Antibody variants against a Clostridium Mrr domain protein

The target was a type IV restriction endonuclease Mrr domain-containing protein from Clostridium, possibly a single domain of it: MNNLFHKSCFIGQKTEFYKMKLKKVSINEISDNITKSCWNYNIQYEMILKDSHTLLIDLIGKEKEILLKYHKKDIITKNDYEGFINYLENYEIERGIYITTGFFEKHIYDNLHKKVKKIDVKKFIKNQPNIDKLSFLQYLP

The starting binder was an antibody Fv: VH: QVQLVQSGAEVKKPGASVKVSCKAFGYTFTDYFMHWVRQAPGQGLEWVGWIDPATGKTRYAQKFQGRVTMTRDTSISTAYMELSRLRSDDTAVYYCARRDPRTSFAFGSWGQGTMVTVSS VL: DIQMTQSPSSVSASVGDRVTIACQASQYVSPIVNWYQQRPGKAPQLLIYAASRLQSGVPSRFSGSGSGTDFTLTINSLQPEDFATYYCQQIYLHPTTFGGGTKLEIK

Predicted complex (target, then binder):
């Protein structure tokens, strides 16, 4: 058994464990985390949509504005992504961050006029120093 | 220390426009959004919209879209709200207000209000 | 839009009484509900933010509580200067909305 194969099996178990933990974190908890960070750093925001699986929040900084979506879903489809692009267009926002607790469908191509950062569950977890204390500071404008 | 001082009362005919000013003191004007809220006589409070003084970007309540224009002049730390095609039910006191992040973005500072009366 | 329903619409009470004002949201807004006091002819003033936190300078006889959709403002030992109208507000979901108000009359 080589080290790469062994580490790949371990990484898969860690990802699934963190996926399970993230499923237990409610959208209300995510919302509270982000908005508290906005209060602490004087980042204006508007919560556009919130339900049991989705948070859509407009983060309005002094130099840039970012529409952030946190989506609890296993696979983000092309339709999901286009819906997010439509929000960017309707609110006249150039930058977006799309975070999912799952993965993006293949062949979702970048929009010519919008800058969207796609953050799947692996990238999201990698950016968290402590999975029990999530941080959204790096995503604030 | 924060103070918002609004322009004086206005009396207008239906179909006219009104422009209300709000001058800010005691903070960096471009650091905070300016909100506008109105109150019809004997009624509750209704959010009209906000302006970001740094960029001039605005967002209006759906009800006012197409009739309200918010602007600002950063050189005199003053925000403006203009409401066009006035109707009798636009009769209200119009307030400017500022959110404060230390109070979870509650409206911690309010102007004294500007009475706008629309009567034929 | 989130509807904020206040009750009662008015209340009459005596100095020294305890008064409770309720506010119900049409959907989840916890904890971002604020309370304002408006004296006749004056602008609203912030009393309570984030459901239960007192704004600086607000007397301790004022308190707020609640979560989810149901919130209350309580005034203990009512004073003559508490004659005013009280409004709740949610700033949780765009657009921000206010309750219809509760007018407090002191006998």
């Amino acid at each position: 058994m080589n080290n790469l194969f062994h580490k790949s099996c371990f990484i898969g178990q860690k990802t699934e464990f963190y996926k399970m933990k993230l499923k237990k974190v409610s959208i209300n908890e995510i919302s509270d985390n982000i908005t508290k960070s906005c209060w602490n750093y004087n980042i204006q925001y508007e919560m556009i949509l919130k339900d049991s699986h989705t948070l859509l929040i407009d983060l309005i900084g002094k130099e840039k504005e970012i529409l952030l979506k946190y989506h609890k879903k296993d696979i983000i489809t092309k339709n999901d992504y286009e819906g997010f692009i439509n929000y960017l267009e309707n609110y006249e926002i150039e930058r977006g961050i799309y975070i999912t607790t799952g993965f993006f469908e293949k062949h979702i191509y970048d929009n010519l006029h919008k800058k969207v950062k796609k953050i799947d569950v692996k990238k999201f977890i990698k950016n968290q120093p402590n999975i029990d204390k999530l941080s959204f500071l790096q995503y604030l404008p | 220390q924060v103070q918002l001082v609004q322009s004086g009362a206005e009396v207008k005919k239906p179909g006219a426009s009104v422009k209300v000013s709000c001058k800010a003191f005691g903070y960096t004007f471009t650091d905070y959004f300016m909100h506008w809220v109105r109150q019809a006589p004997g009624q509750g409070l209704e959010w009209v919209g906000w302006i970001d003084p740094a960029t001039g970007k605005t967002r209006y309540a759906q009800k006012f879209q197409g009739r309200v224009t918010m602007t600002r002049d950063t050189s005199i730390s003053t925000a403006y709200m203009e409401l066009s095609r006035l109707r009798s039910d636009d009769t209200a006191v119009y307030y400017c207000a500022r959110r404060d992040p230390r109070t979870s973005f509650a409206f911690g500072s309010w102007g004294q209000g500007t009475m706008v009366t629309v009567s034929s | 839009d989130i509807q904020m329903t206040q009750s009662p619409s008015s209340v009459s009470a005596s100095v020294g009484d305890r008064v409770t004002i309720a506010c119900q949201a049409s959907q989840y807004v916890s904890p971002i509900v604020n309370w304002y006091q408006q004296r006749p002819g004056k602008a609203p003033q912030l009393l309570i933010y984030a459901a239960s936190r007192l704004q600086s300078g607000v007397p301790s006889r004022f308190s707020g509580s609640g979560s989810g959709t149901d919130f209350t403002l309580t005034i203990n030992s009512l004073q003559p200067e508490d004659f005013a109208t009280y409004y709740c507000q949610q700033i949780y979901l765009h657009p921000t909305t206010f309750g219809g108000g509760t007018k407090l009359e002191i006998k």

The site ran from a target helix bearing D32 and W39, through a loop at N42 to Q44, to strands carrying E46, M47, K50, D58, I60 and E65. Residues are numbered sequentially along each chain, not by an antibody scheme. All structures and changes in binding described here were computed, and none was measured.

Round 1 tested light-chain H94N in CDR-L3. The histidine lay against target E46, hydrogen-bonded to it, and shared a backbone hydrogen bond with target M47. The calculation strongly disfavored the mutation relative to the start. No reliable pose emerged, which suggests that a smaller polar side chain could not stand in for the ring.

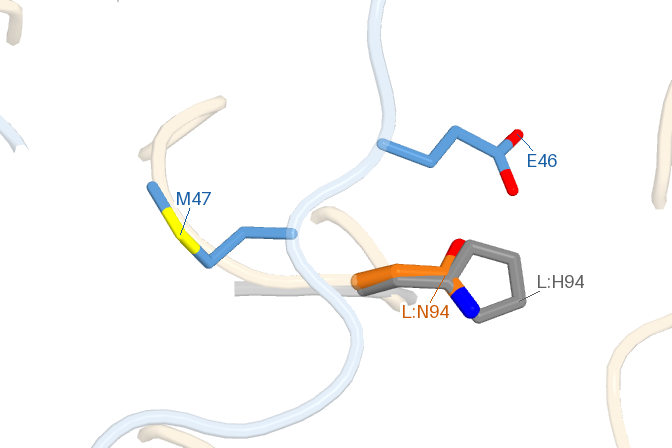
Light-chain H94N, with the old side chain in gray, the new one in orange, and target E46 and M47 in blue. These views use one predicted model apiece and draw its polar contacts as dashes; the text follows the consensus of the predictions, so the two can differ.

In round 2, heavy-chain Y32R replaced a CDR-H1 tyrosine that only grazed target N42. It was disfavored. The arginine formed a salt bridge with target E65 in a different binding pose, so the new charge pair may have come at the expense of the original fit.

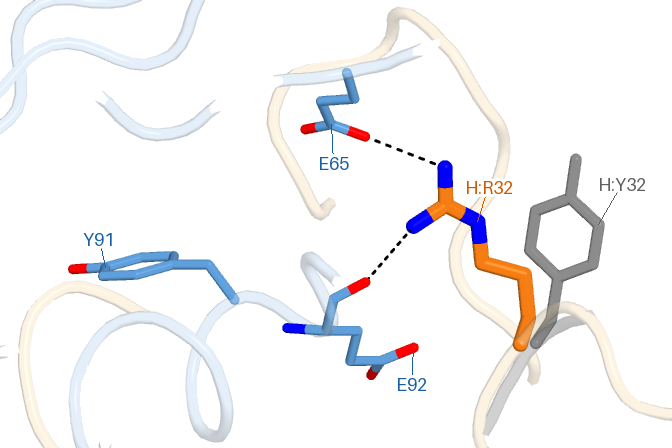
Heavy-chain Y32R near target E65, Y91 and E92, with the old binder laid onto the new pose.

Round 3 made heavy-chain S104I in CDR-H3, where the serine rested on target W39. The calculation disfavored it. The isoleucine met target C38, N42, I43 and Q44 instead, while heavy-chain P101 and F105 lost their packing on target N42. The branched side chain probably displaced its neighbors.

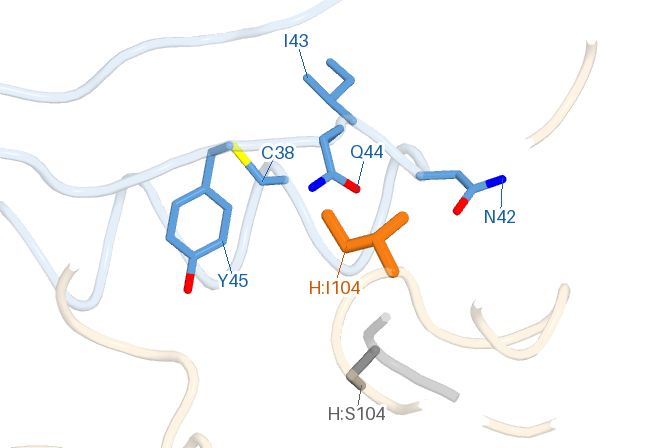
Heavy-chain S104I with target C38 and N42 to Y45, the old binder superimposed on the new pose.

Round 4, heavy-chain F105T, changed the adjacent phenylalanine, which nestled among target W39, N42, I43, Q44 and Y45. This was heavily disfavored, and the variant could not be placed with confidence. Threonine was presumably a poor substitute for the ring's broad nonpolar surface.

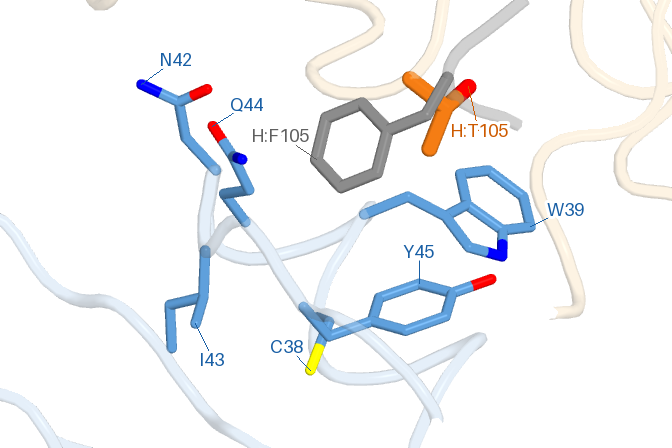
Heavy-chain F105T with target C38, W39 and N42 to Y45.

Round 5 introduced heavy-chain R59H in CDR-H2. The arginine formed salt bridges with target E46, D58 and E65 and leaned on target Y91. Histidine was disfavored by a wide margin and gave no dependable pose. Being shorter and mostly neutral, it probably could not serve this acidic cluster.

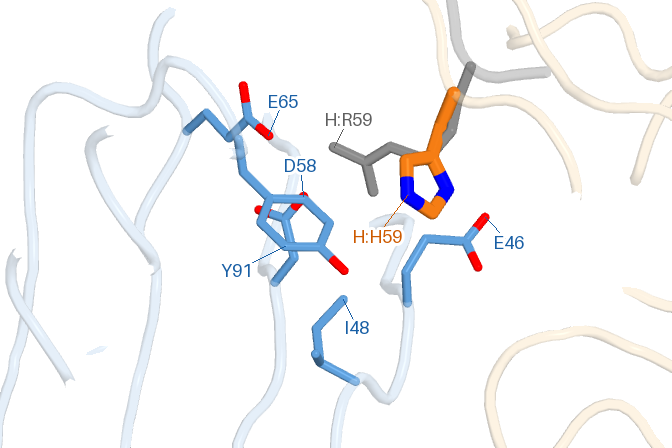
Heavy-chain R59H with target E46, I48, D58, E65 and Y91.

In round 6, heavy-chain K57H altered a lysine in the same loop that paired with target E65. The calculation strongly disfavored the change, leaving the pose uncertain. A long, positively charged side chain appeared to matter here too.

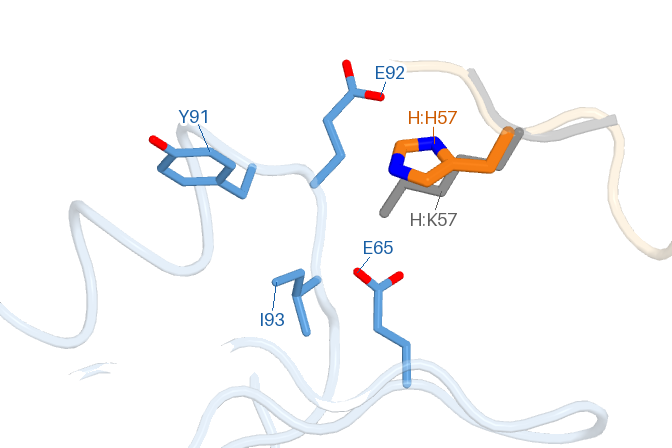
Heavy-chain K57H near target E65 and Y91 to I93, with the variant laid onto the earlier design's pose.

Round 7 tried light-chain L93M, at a CDR-L3 leucine touching target M47. The calculation was essentially indifferent, and leucine stayed. Methionine reached target L49 as well, but gains and losses elsewhere, including heavy-chain F105 parting from target Y45, may have balanced out.

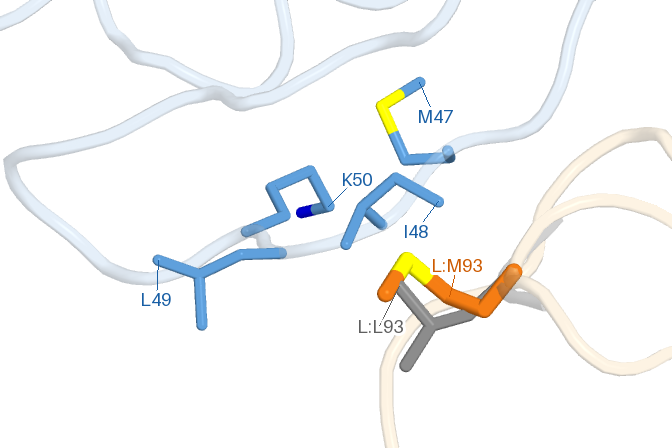
Light-chain L93M beside target M47 to K50.

Round 8 returned to the serine on target W39 with heavy-chain S104R. It was neither favored nor disfavored to any real degree, so the start remained the best design so far. In a different pose, the arginine formed salt bridges with target E46 and D58 and touched target I60, apparently exchanging one arrangement for a comparable one.

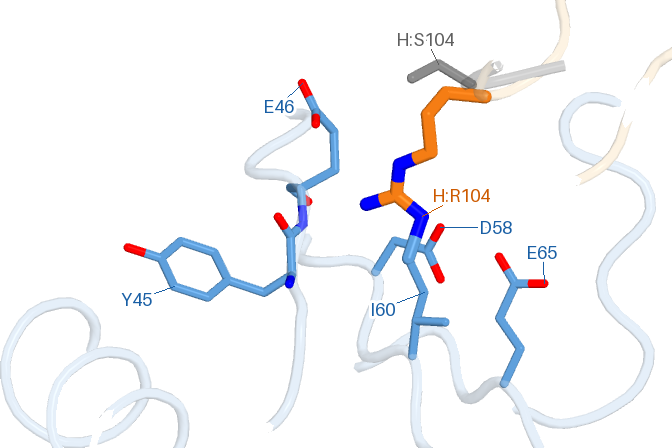
Heavy-chain S104R with target E46, D58 and I60, the old binder overlaid on the new pose.

Round 9 made light-chain P31N, at a CDR-L1 proline with no consistent target contact. The mutation was favored by the calculation and carried forward. The asparagine only brushed target W39, but light-chain Y28 gained a hydrogen bond to target D32 and heavy-chain K57 gained one to the backbone of target E92, while light-chain Y92 lost its bond to target K50. Removing proline's backbone constraint may have let the loop settle against the helix.

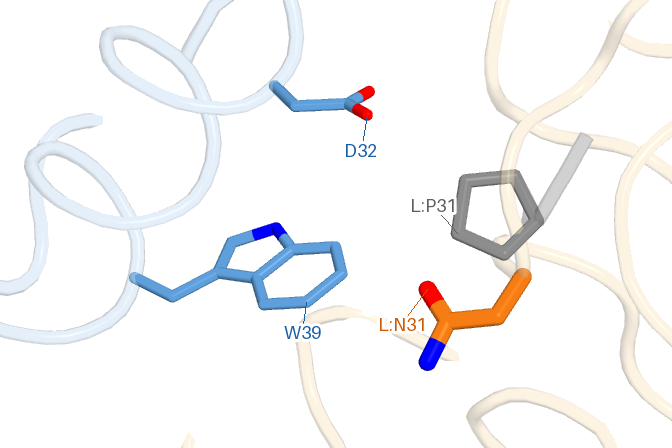
Light-chain P31N with target D32 and W39.

In round 10, light-chain I32E changed the next residue, an isoleucine lying against target W39. The calculation favored it, making light-chain P31N/I32E the best design so far. The glutamate formed a salt bridge with target K50 but sat near the like charge of target D32, which lost its hydrogen bonds to light-chain Y28 and S30. The salt bridge, with new heavy-chain contacts to target W39 and N42, plausibly outweighed that cost.

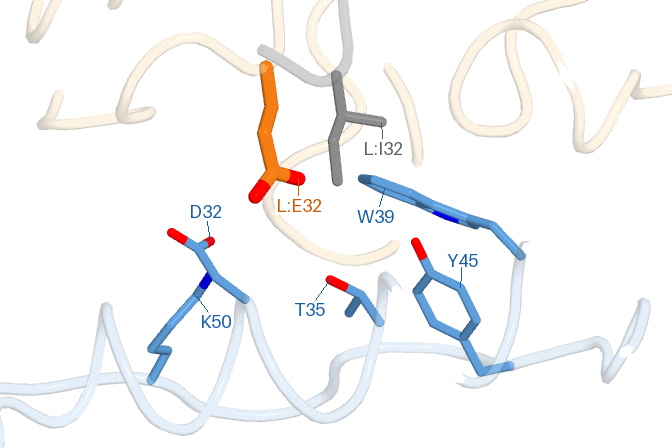
Light-chain I32E among target D32, T35, W39, Y45 and K50.

Round 11, heavy-chain F105Y, added a hydroxyl to the ring seated against target W39 and N42 to Y45. It was strongly disfavored. The tyrosine kept most of the packing and hydrogen-bonded to target N42, Q44 and the I43 backbone, so the contacts do not explain the result. One possibility is that those bonds did not repay the cost of taking the hydroxyl out of water.

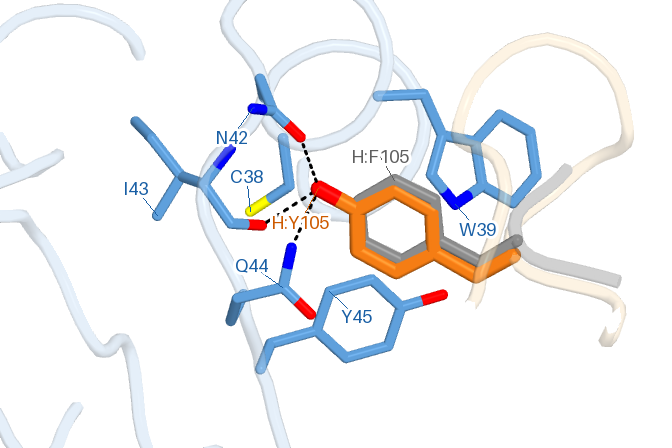
Heavy-chain F105Y with target C38, W39 and N42 to Y45.

Round 12 tested heavy-chain R99Q, at a CDR-H3 arginine that made no lasting contact with the target. The calculation strongly favored it, and it joined the two light-chain mutations in the best design so far. The glutamine hydrogen-bonded to target Q44, and light-chain Y28 and S30 regained their bonds to target D32. A shorter, neutral amide probably suited this spot better than a bulky charge with no partner on the target.

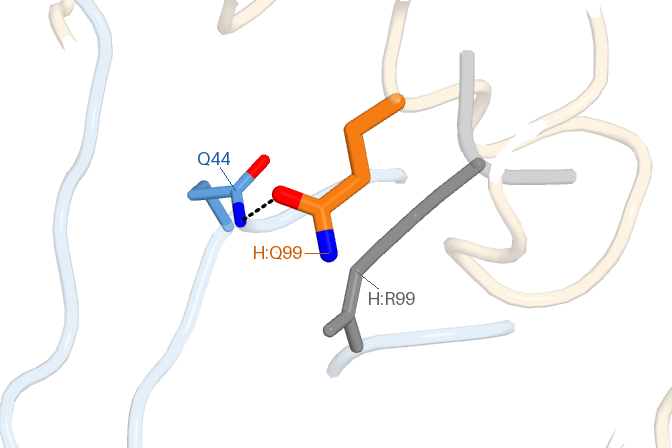
Heavy-chain R99Q with target Q44.

In round 13, heavy-chain F33P replaced a CDR-H1 phenylalanine that spanned target Q44 and I60. The variant was heavily disfavored. Proline still touched target Q44 but no longer reached I60, and the loss of that hydrophobic contact was a likely cause.

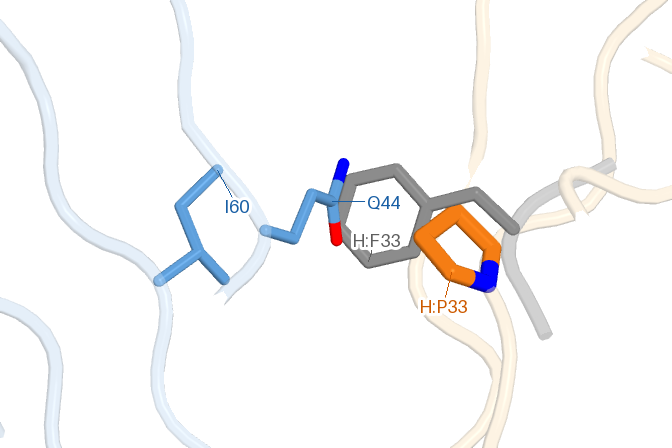
Heavy-chain F33P with target Q44 and I60.

Round 14, heavy-chain F33T, put threonine in place of the same ring on target Q44 and I60. It too was strongly disfavored, and no trustworthy pose was found. With both smaller residues faring badly, the missing ring seemed a better explanation than proline's rigidity alone.

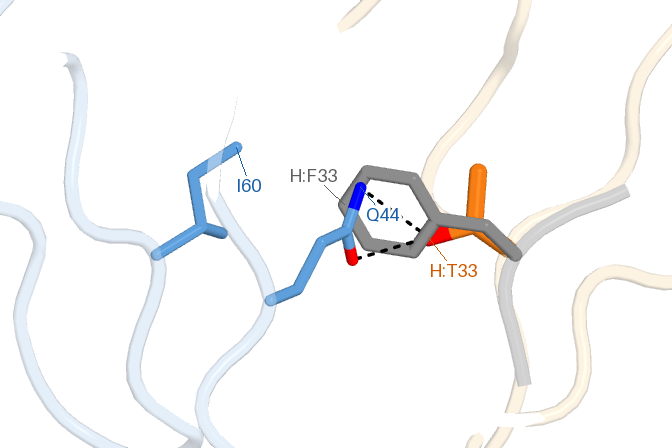
Heavy-chain F33T with target Q44 and I60.

Round 15 made heavy-chain F105N, at the phenylalanine contacting target W39 and N42 to Y45. The calculation disfavored it. Asparagine made only glancing contact with target W39, Q44 and Y45. Together with threonine and tyrosine, this pointed to a need for a side chain both large and nonpolar, though the contacts do not show why asparagine's penalty was milder.

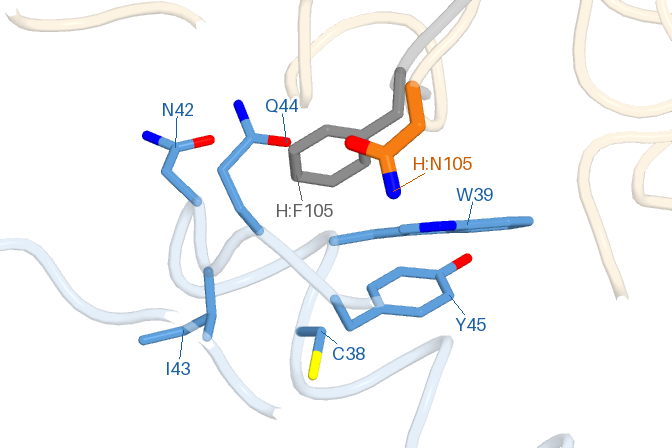
Heavy-chain F105N with target C38, W39 and N42 to Y45.

Round 16 tried light-chain L93Y, where the leucine now lay against target M47 and L49. It was disfavored by a large margin. Tyrosine kept both contacts and added target K50, leaving no obvious loss to blame. Since flexible methionine had been tolerated, the rigid, bulkier ring may have fitted with strain.

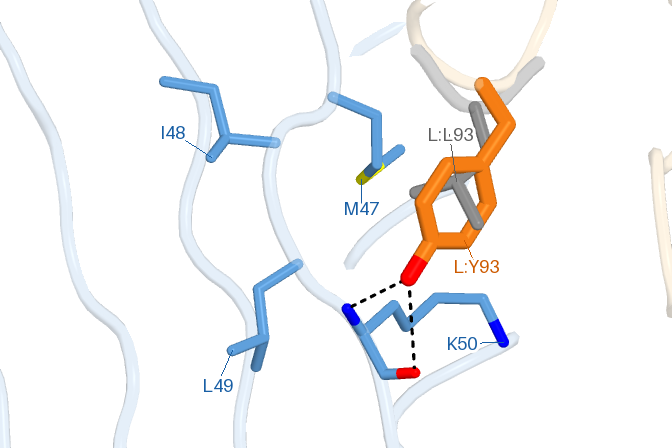
Light-chain L93Y beside target M47 to K50.

The best design overall combined heavy-chain R99Q with light-chain P31N/I32E. It was strongly favored over the start, and its interface was predicted with confidence. In that model light-chain N31 and E32 both rested on target W39, and light-chain E32 hydrogen-bonded to target T35 and Y45 rather than pairing with target K50.

Its sequence was: VH: QVQLVQSGAEVKKPGASVKVSCKAFGYTFTDYFMHWVRQAPGQGLEWVGWIDPATGKTRYAQKFQGRVTMTRDTSISTAYMELSRLRSDDTAVYYCARQDPRTSFAFGSWGQGTMVTVSS VL: DIQMTQSPSSVSASVGDRVTIACQASQYVSNEVNWYQQRPGKAPQLLIYAASRLQSGVPSRFSGSGSGTDFTLTINSLQPEDFATYYCQQIYLHPTTFGGGTKLEIK

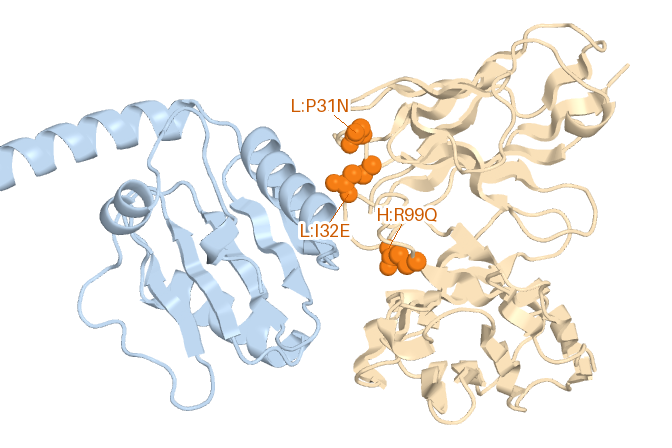
The whole final complex, with the target in pale blue, the binder in pale orange, and the side chains changed by heavy-chain R99Q and light-chain P31N/I32E as orange spheres.

Against this target, the predictions favored an interface built on rings: heavy-chain F105 against target W39 and N42 to Y45, heavy-chain F33 across target Q44 and I60, and light-chain H94 at target E46 and M47. Heavy-chain W50 also contacted target E46 and I60 but was never varied. The target's acidic patch of E46, D58 and E65 was best met by the long, positive side chains of heavy-chain K57 and R59. Around this core, the predictions preferred a neutral amide at heavy-chain 99, asparagine over proline at light-chain 31, glutamate at light-chain 32, and leucine or methionine at light-chain 93.

They argued against shrinking those rings, adding polarity at heavy-chain 105, or replacing either positive residue with histidine, and also against isoleucine at heavy-chain 104 and tyrosine at light-chain 93. Extra contacts alone were a poor guide to predicted binding: arginines at heavy-chain 32 and 104 found salt bridges in altered poses, yet neither improved the design.